Mutating a nanobody against an Avibacterium avium tetratricopeptide repeat protein

The target is a tetratricopeptide repeat protein from Avibacterium avium: MKFTKTLFATVLFSFSVLGATQVVYAYTAEQEKQFQQALEAAYNDDFDTAFKLFQSLEKQGVSEAEYNLGLMYQNGFGTKQDYAEAEKWFRKAAEQEVPDAQYNLGVMYLEGRGVKQDYFEAEKWFRKAAEVGEANAQNNLGLMYLEGRGVAQNSVEAEKWLRKAAEQGEAGAQFLLGDMYLEGQGVAQNDSEAVKWFGKAAEQEVP

The starting nanobody, numbered sequentially along its chain: EVQLVESGGGVVQPGGSLRLSCVASRITVSDRYMAWYRQTPGNQRDWLATIIPNGSTFYADSVKGRFTVSRDNAKNTVYLQMNSLRPEDTALYYCRDIRGSYWGQGTLVTVSS

Co-folded model of the target and the binder:
Amino acid sequence: MKFTKTLFATVLFSFSVLGATQVVYAYTAEQEKQFQQALEAAYNDDFDTAFKLFQSLEKQGVSEAEYNLGLMYQNGFGTKQDYAEAEKWFRKAAEQEVPDAQYNLGVMYLEGRGVKQDYFEAEKWFRKAAEVGEANAQNNLGLMYLEGRGVAQNSVEAEKWLRKAAEQGEAGAQFLLGDMYLEGQGVAQNDSEAVKWFGKAAEQEVP
Amino acid sequence: EVQLVESGGGVVQPGGSLRLSCVASRITVSDRYMAWYRQTPGNQRDWLATIIPNGSTFYADSVKGRFTVSRDNAKNTVYLQMNSLRPEDTALYYCRDIRGSYWGQGTLVTVSS
Repeated sequence: MKFTKTLFATVLFSFSVLGATQVVYAYTAEQEKQFQQALEAAYNDDFDTAFKLFQSLEKQGVSEAEYNLGLMYQNGFGTKQDYAEAEKWFRKAAEQEVPDAQYNLGVMYLEGRGVKQDYFEAEKWFRKAAEVGEANAQNNLGLMYLEGRGVAQNSVEAEKWLRKAAEQGEAGAQFLLGDMYLEGQGVAQNDSEAVKWFGKAAEQEVP
Repeated sequence: EVQLVESGGGVVQPGGSLRLSCVASRITVSDRYMAWYRQTPGNQRDWLATIIPNGSTFYADSVKGRFTVSRDNAKNTVYLQMNSLRPEDTALYYCRDIRGSYWGQGTLVTVSS
């Protein structure tokens, strides 16, 4: 089986200049080089090399490498697909405050993959990621409020979280916010607002 | 309880076409915001296309003009017609009921020469 050269992620951990959000990386120049080498190896379908490099980085305490090991186990890249192993690595990274890992661990609990389904655990992990601005977690937390999963149903809370995700360009949240305006759920009914949010999803604008 | 089952993935050459299917149970696709996403290693799932209850369709810029979302209400099935495929379209493709927060298992599309 051959995977294409487009199967890679650019893992760029953005940081905001002061006043909002800071994600600080304590990487050496050599660790950053190894991390980029791991991503490039995965991009070139050299998953064995990518896996070894991420393992080495994980042993050096690079939390983002733990997240990437989780993704490799989840998808069976460089290893046999194993949701239980994916959960283990996502948990390690999530406990070290990697927002993408917190989101993915939340999804595993929501879906019951690699762990027993547990909406309370899903909400907990989504909230941690959502509070630091991870848009997918904001969307899922908003959905949990909209449907009353793991939390009491609350359309006002749902709108708050979905708007945060929608303003960051998360397409699911833009569609849900548009639907909330169509139905007057959590907001006053407004067809013009609904059409506006649907249009934003189609535009995929970068802020 | 809700199940979304994707199929139709496979290996195709650049410039080729595939049609993905998503058969739903426990929901009626014509009443839902149904979407397609894809995921590559190291990335979160990326939104591609949505069809909403009134039949309107929406597309990410990366696939606009090449991909078409549609549905067959009698079969409770959502489709993604993918044309002019490129190597960068290689991914696991997921069907999603946006409001229900459920995903399918994914179907692999590989675009290689």

All structures, and all calls on whether a mutation helps, hurts or preserves binding, are computed rather than measured.

With Tyr33Met in CDR1, the binder is predicted to hold the target more firmly. The tyrosine lies against target Phe175, Asp179 and Phe198 and hydrogen bonds to Asp179. Methionine gives up that bond and Phe198 but reaches target Leu176, so a flexible nonpolar chain may fit this patch better. Binder Gln44 also loses its hydrogen bond to target Asp100. This design becomes the template, the best so far, on which new mutations are made.

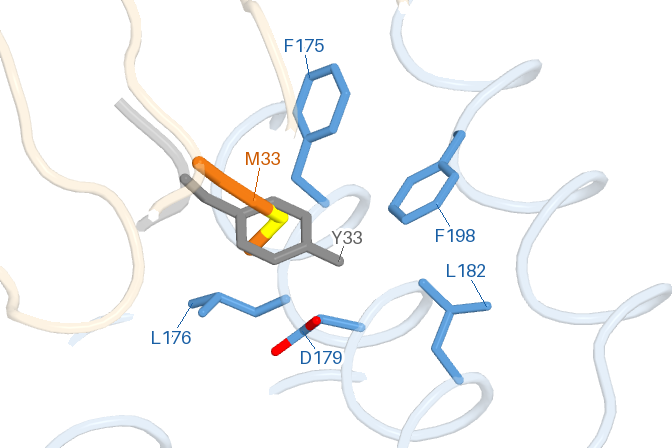
Tyr33Met, with the old side chain gray, the new one orange, and target residues including Phe175, Leu176 and Asp179 blue. These views use one predicted model apiece and draw its polar contacts as dashes; the text goes by what most predictions agree on, which may be fewer bonds.

The binder with Phe58Ile + Arg99Tyr should bind far less avidly than the template, according to the prediction. It has no reliable placement on the target. In the template, CDR2 Phe58 rests on target Phe175, Phe198 and Ala202, while CDR3 Arg99 forms a salt bridge with target Asp179 and a hydrogen bond to Gln185. Losing either the ring or the charge could be responsible.

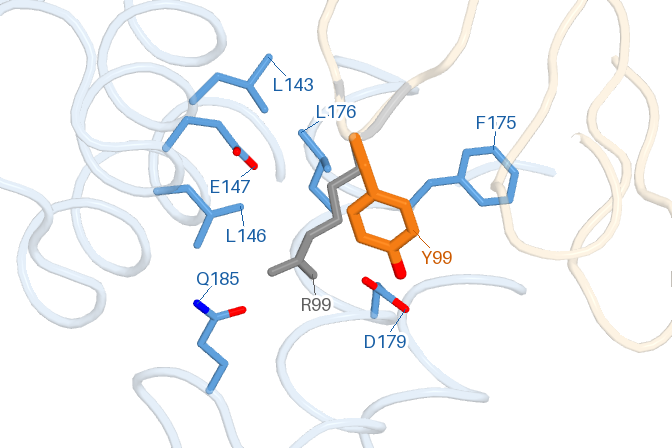
Arg99Tyr laid onto the template's pose, near target Leu176, Asp179 and Gln185.

Once Thr50Val is introduced in CDR2, binding is expected to decrease sharply relative to the template. Threonine touches target Phe175, and the valine design cannot be positioned with confidence. The two side chains are nearly the same size, which suggests that the hydroxyl matters. It shows no hydrogen bond to the target, though, so the contacts leave the loss unexplained.

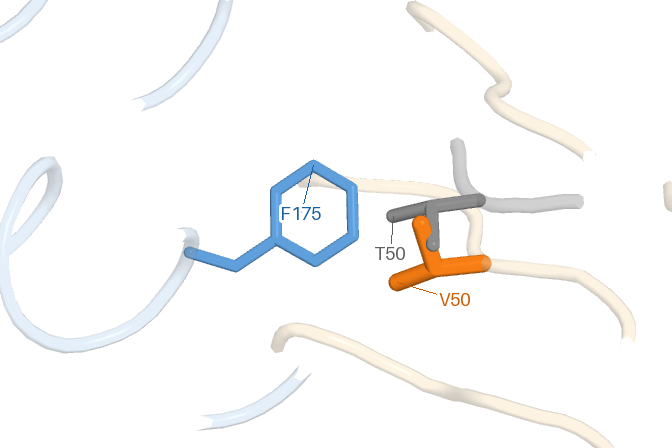
Thr50Val beside target Phe175.

Against the target, the Thr50Ile + Gly100Asn design is predicted to perform much worse than the template. Isoleucine still meets target Phe175, and Asn100 in CDR3 only grazes target Leu143 and Arg149. The binder shifts, bringing its Tyr102 onto target Glu111 and taking its Ile52 off target Phe198. Extra bulk at position 50 might cause this, but so might replacing a flexible glycine.

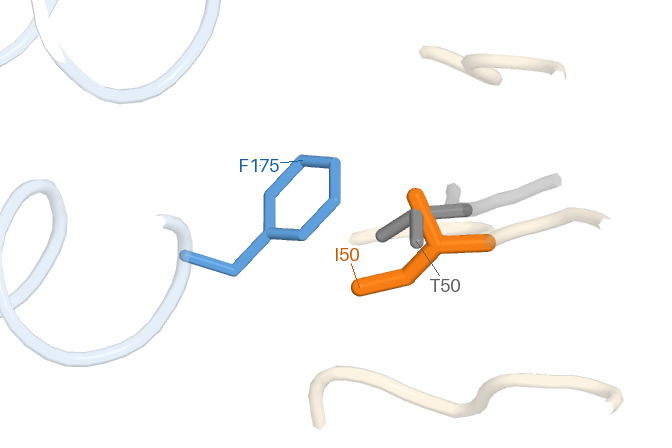
Thr50Ile beside target Phe175.

Modelled engagement of the target by the Ile52Val design wanes. Ile52 in CDR2 spans target Phe175 and Phe198, whereas valine, one carbon smaller, keeps no steady contact. A new hydrogen bond from binder Lys64 to the backbone of target Ala202 does not make up the difference. Position 52 appears to need enough length to reach the aromatic rings.

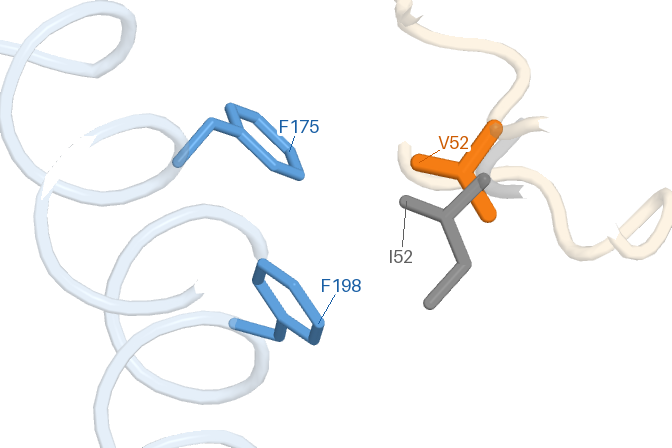
Ile52Val with target Phe175 and Phe198.

Our model suggests that Thr50Asp + Tyr102Leu severely hinders recognition of the target. No trustworthy bound arrangement emerges. In the template, Thr50 sits against target Phe175, while Tyr102 in CDR3 only brushes target Arg149. Burying a carboxylate beside a phenyl ring is usually costly, which makes the aspartate the likelier cause, although the pair does not isolate it.

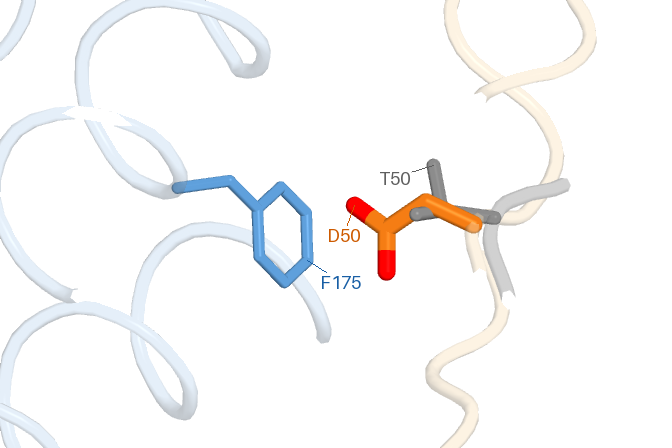
Thr50Asp next to target Phe175.

With Ile52Asn + Phe58Val, the binder is predicted to hold the target far less firmly. Both original side chains lean on target Phe175 and Phe198, and without them the binder's position is uncertain. Making one polar and shrinking the other probably removes much of the nonpolar cover over those rings.

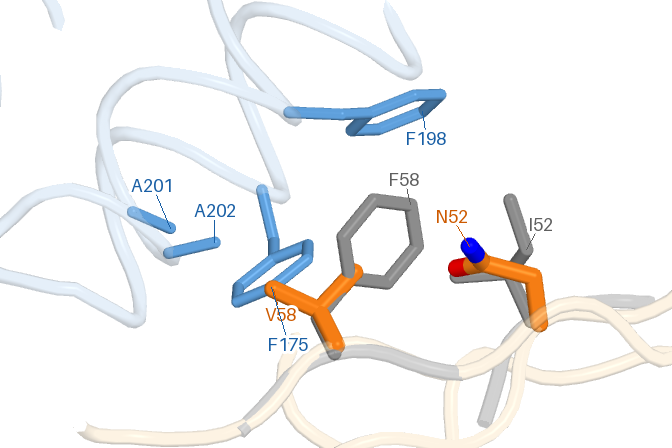
Ile52Asn + Phe58Val laid onto the template's pose, near target Phe175, Phe198 and Ala202.

The binder with Phe58Asn alone is expected to bind much less avidly than the template. Phenylalanine covers target Phe175, Phe198 and Ala202, while the asparagine design finds no dependable docking. This isolates position 58 as important, presumably because a small polar amide cannot replace a broad ring on such a hydrophobic surface.

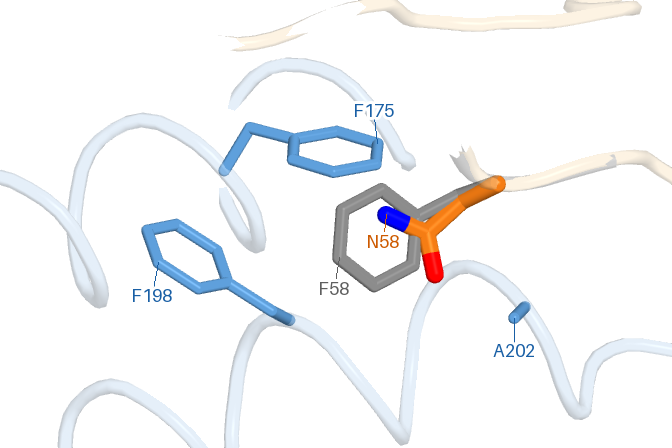
Phe58Asn laid onto the template's pose, with target Phe175, Phe198 and Ala202.

Once Met33Phe + Arg99Gln is introduced, binding is expected to fall well below the template's. Phe33 touches target Phe175, Asp179 and Phe198 but, like the original tyrosine, misses Leu176. Gln99 stays against target Leu176 yet loses arginine's contact with Leu146, its salt bridge to Asp179 and its hydrogen bond to Gln185. Binder Ile52 also leaves target Phe198, and new framework contacts with target Asn68, Asn75 and Phe77 do not compensate. Both the rigid ring and the missing charge may contribute.

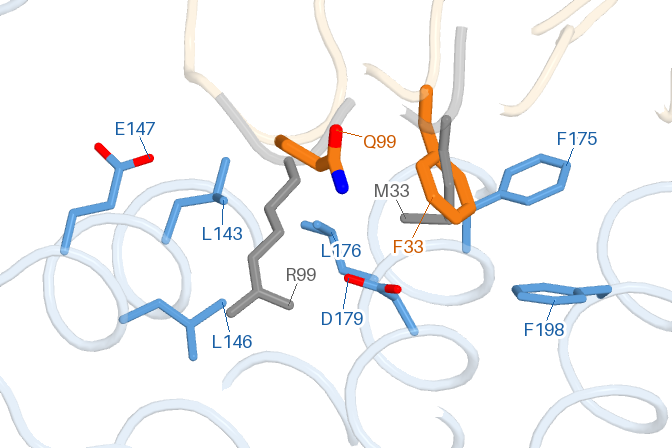
Met33Phe + Arg99Gln among target residues including Phe175, Leu176 and Asp179.

Against the target, Met33Asn + Tyr102Trp is computed to perform far worse than the template. Asn33 hydrogen bonds to target Asp179 but abandons Phe175 and Leu176, while Trp102 lies more fully against target Arg149. The binder moves, gaining framework hydrogen bonds to target Asn68 and Asp100, but its Arg99 loses the salt bridge and its Ile52 slips off target Phe198. Polar gains elsewhere seem a poor trade for these losses.

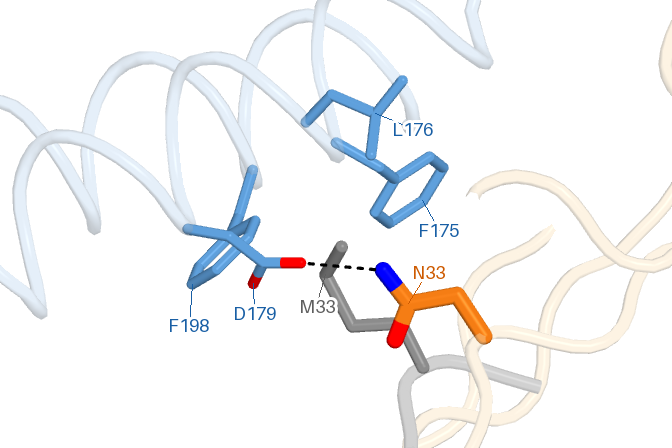
Met33Asn with target Phe175, Leu176, Asp179 and Phe198.

Predicted engagement by the Met33Tyr + Ile98Met design weakens greatly. Tyr33 here retains only target Phe175, dropping Leu176 and Asp179. In CDR3, Ile98 sits against target Gly172, Phe175 and Leu176, whereas Met98 meets Ala171 and Phe175. Binder Ile52 again loses target Phe198. Since tyrosine has already proved less favorable at position 33, the effect of Met98 itself is unclear.

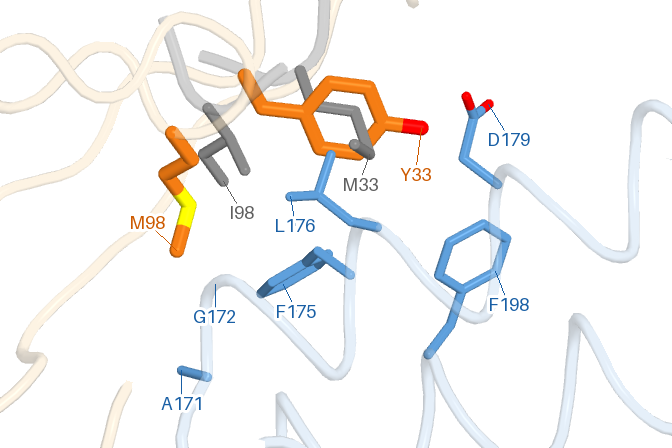
Met33Tyr + Ile98Met near target Ala171, Gly172, Phe175 and Leu176.

Our model suggests that Met33Leu + Arg96Val hinders recognition of the target. Leucine keeps target Phe175 and Asp179 but misses Leu176, perhaps because its branched chain has less reach. Arg96 in CDR3 skims target Asn139, Asn140, Leu143 and Gly172, and valine makes no lasting contact there. Binder Ile52 parts from target Phe198 as well. Either mutation could account for the decline.

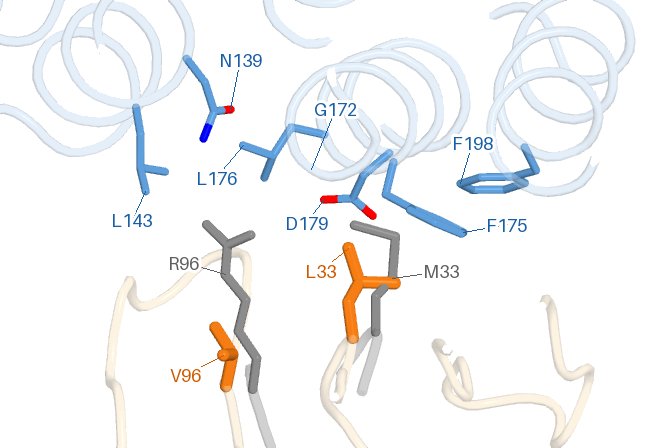
Met33Leu + Arg96Val with target residues including Asn139, Leu143, Phe175 and Leu176.

With Ile52Met + Gly100Ser, the binder is predicted to hold the target more firmly. Met52 preserves the contacts with target Phe175 and Phe198, consistent with a need for nonpolar reach. Ser100 lightly touches target Leu143 and Glu147, where glycine grazed Arg149. New hydrogen bonds appear elsewhere, from binder Tyr94, Arg96 and Ser101 to target Asn75, Asn140 and Glu147, respectively. The interface may be settling more snugly, though neither mutation can be credited alone. Both join Met33 in the template.

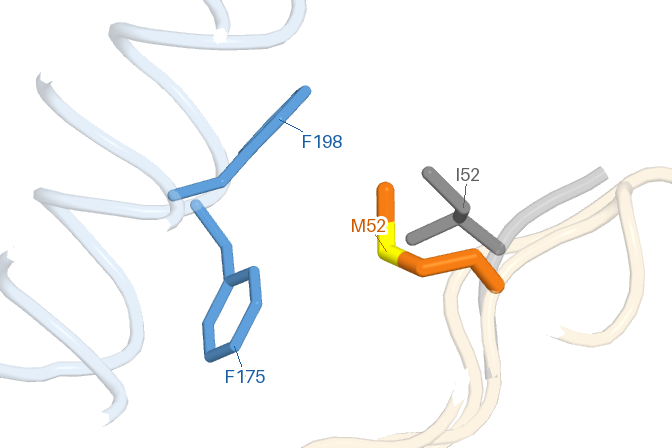
Ile52Met with target Phe175 and Phe198.

The binder with Tyr102Asn is expected to bind about as avidly as this new template. Tyr102 now hydrogen bonds to target Tyr119 and Arg149 and rests against the latter. Asparagine keeps only the hydrogen bond to Arg149, which suggests that the ring adds little here. The template retains tyrosine.

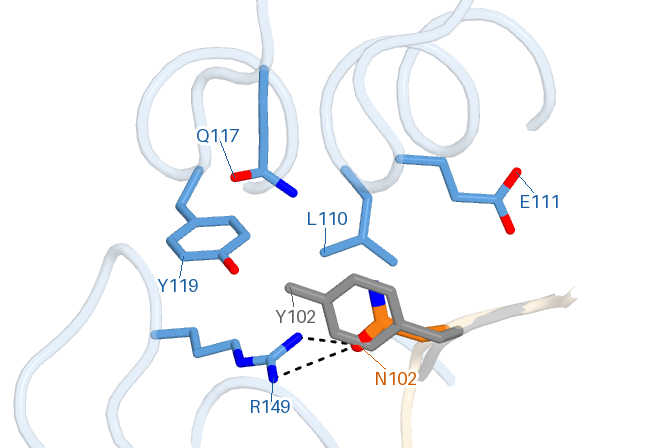
Tyr102Asn near target Glu111, Tyr119 and Arg149.

Once Arg99Val + Tyr102Trp is introduced, binding is expected to decrease steeply. The complex is too uncertain for new contacts to be read. Valine cannot reproduce arginine's salt bridge to target Asp179 or its hydrogen bond to Gln185, and tryptophan lacks tyrosine's hydroxyl. Every design that replaces Arg99 has fared badly, which points to the arginine, but each also carries a second mutation.

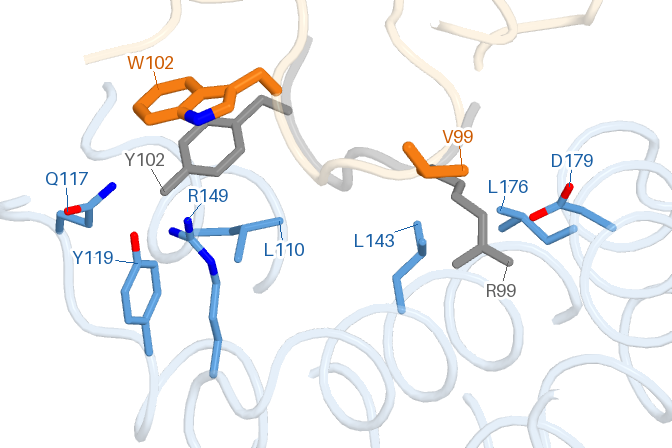
Arg99Val + Tyr102Trp with target residues including Tyr119, Arg149, Leu176 and Asp179.

Against the target, Met33Tyr + Ser100Gly, which restores two starting residues, is predicted to perform far worse than the template. Tyr33 regains target Phe198 and the hydrogen bond to Asp179 but loses Leu176, and the Gly100 backbone bonds to target Arg149. Binder Arg96, Ser101 and Tyr102 lose their hydrogen bonds to target Asn140, Glu147 and Tyr119, and binder Arg45 approaches the like charge of target Arg113. Met52 alone evidently does not sustain that polar network.

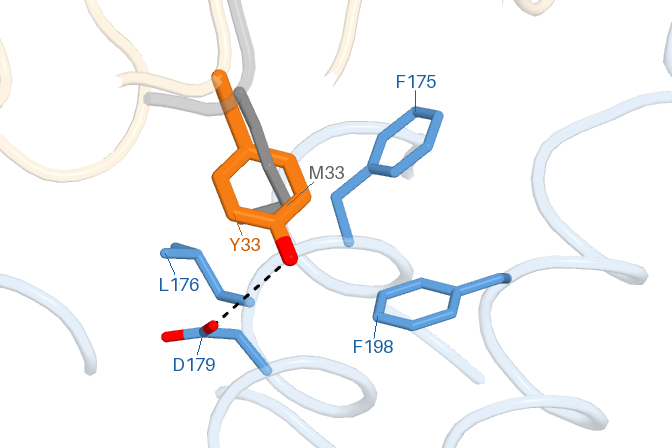
Met33Tyr with target Phe175, Leu176, Asp179 and Phe198.

Modelled engagement by the Arg96Phe design drops sharply. Arginine hydrogen bonds to target Asn140, while phenylalanine finds no stable partner. The losses spread along CDR3: Arg99 leaves target Leu176, and Ser101 and Tyr102 lose hydrogen bonds to target Glu147 and Arg149. The long polar side chain may therefore help position the whole loop.

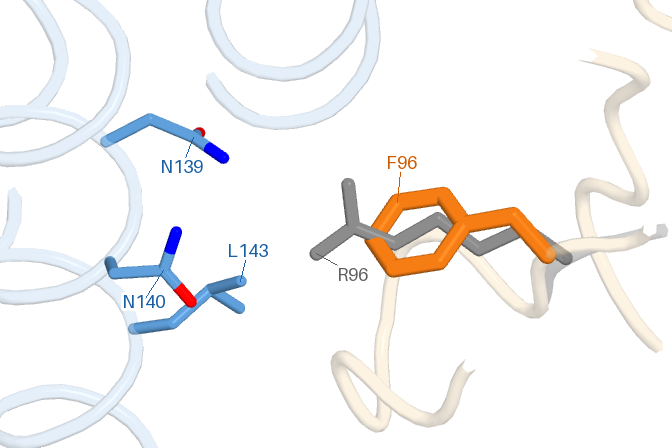
Arg96Phe near target Asn139, Asn140 and Leu143.

Our model suggests that Ile98Leu enhances recognition of the target. Leucine keeps target Gly172 and Phe175 but gives up Leu176, and binder Phe58 loses target Phe198, so the nonpolar contacts do not explain the gain. However, framework Tyr37 now hydrogen bonds to the backbone of target Gly172, and binder Trp103 to target Tyr103. Moving the side chain's branch point may let the framework seat better. The mutation is kept.

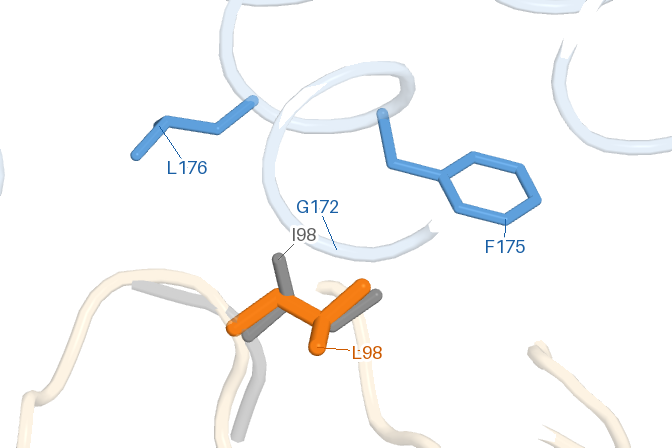
Ile98Leu with target Gly172, Phe175 and Leu176.

The best design overall is Tyr33Met + Ile52Met + Ile98Leu + Gly100Ser. It is predicted to bind far better than the starting nanobody, and its interface is modelled with confidence.

Its sequence: EVQLVESGGGVVQPGGSLRLSCVASRITVSDRMMAWYRQTPGNQRDWLATIMPNGSTFYADSVKGRFTVSRDNAKNTVYLQMNSLRPEDTALYYCRDLRSSYWGQGTLVTVSS

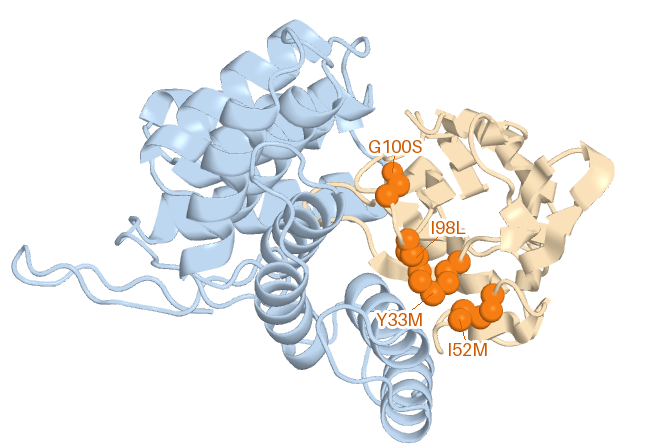
The final complex, with the target pale blue, the binder pale orange, and the side chains that differ from the start as orange spheres.

The predictions favor a binder that surrounds target Phe175 with well-fitted, mostly nonpolar side chains: Met33, Trp47, Thr50, Met52, Phe58 and Leu98. Shape seems to matter as much as hydrophobicity. Methionine is the only residue tried at 33 that reaches target Leu176, position 52 needs the length to span target Phe175 and Phe198, position 58 does best with its aromatic ring, and 98 prefers leucine to isoleucine.

Around that core, the predictions favor polar partners. Binder Arg99 pairs with target Asp179 and Gln185, Arg96 with target Asn140, and Ser101 with target Glu147, a bond that arrives with Met52 and Ser100 together. Framework Tyr37, Gln44, Tyr94 and Trp103 add hydrogen bonds, though none is tested by mutation, and position 102 accepts either tyrosine or asparagine.

On the evidence of single mutations, the changes to avoid are valine at 50 or 52, asparagine at 58 and phenylalanine at 96, and tyrosine is a poorer choice than methionine at 33. Paired mutations also argue, less directly, against adding bulk or negative charge at 50 and against giving up the positive charge at 99.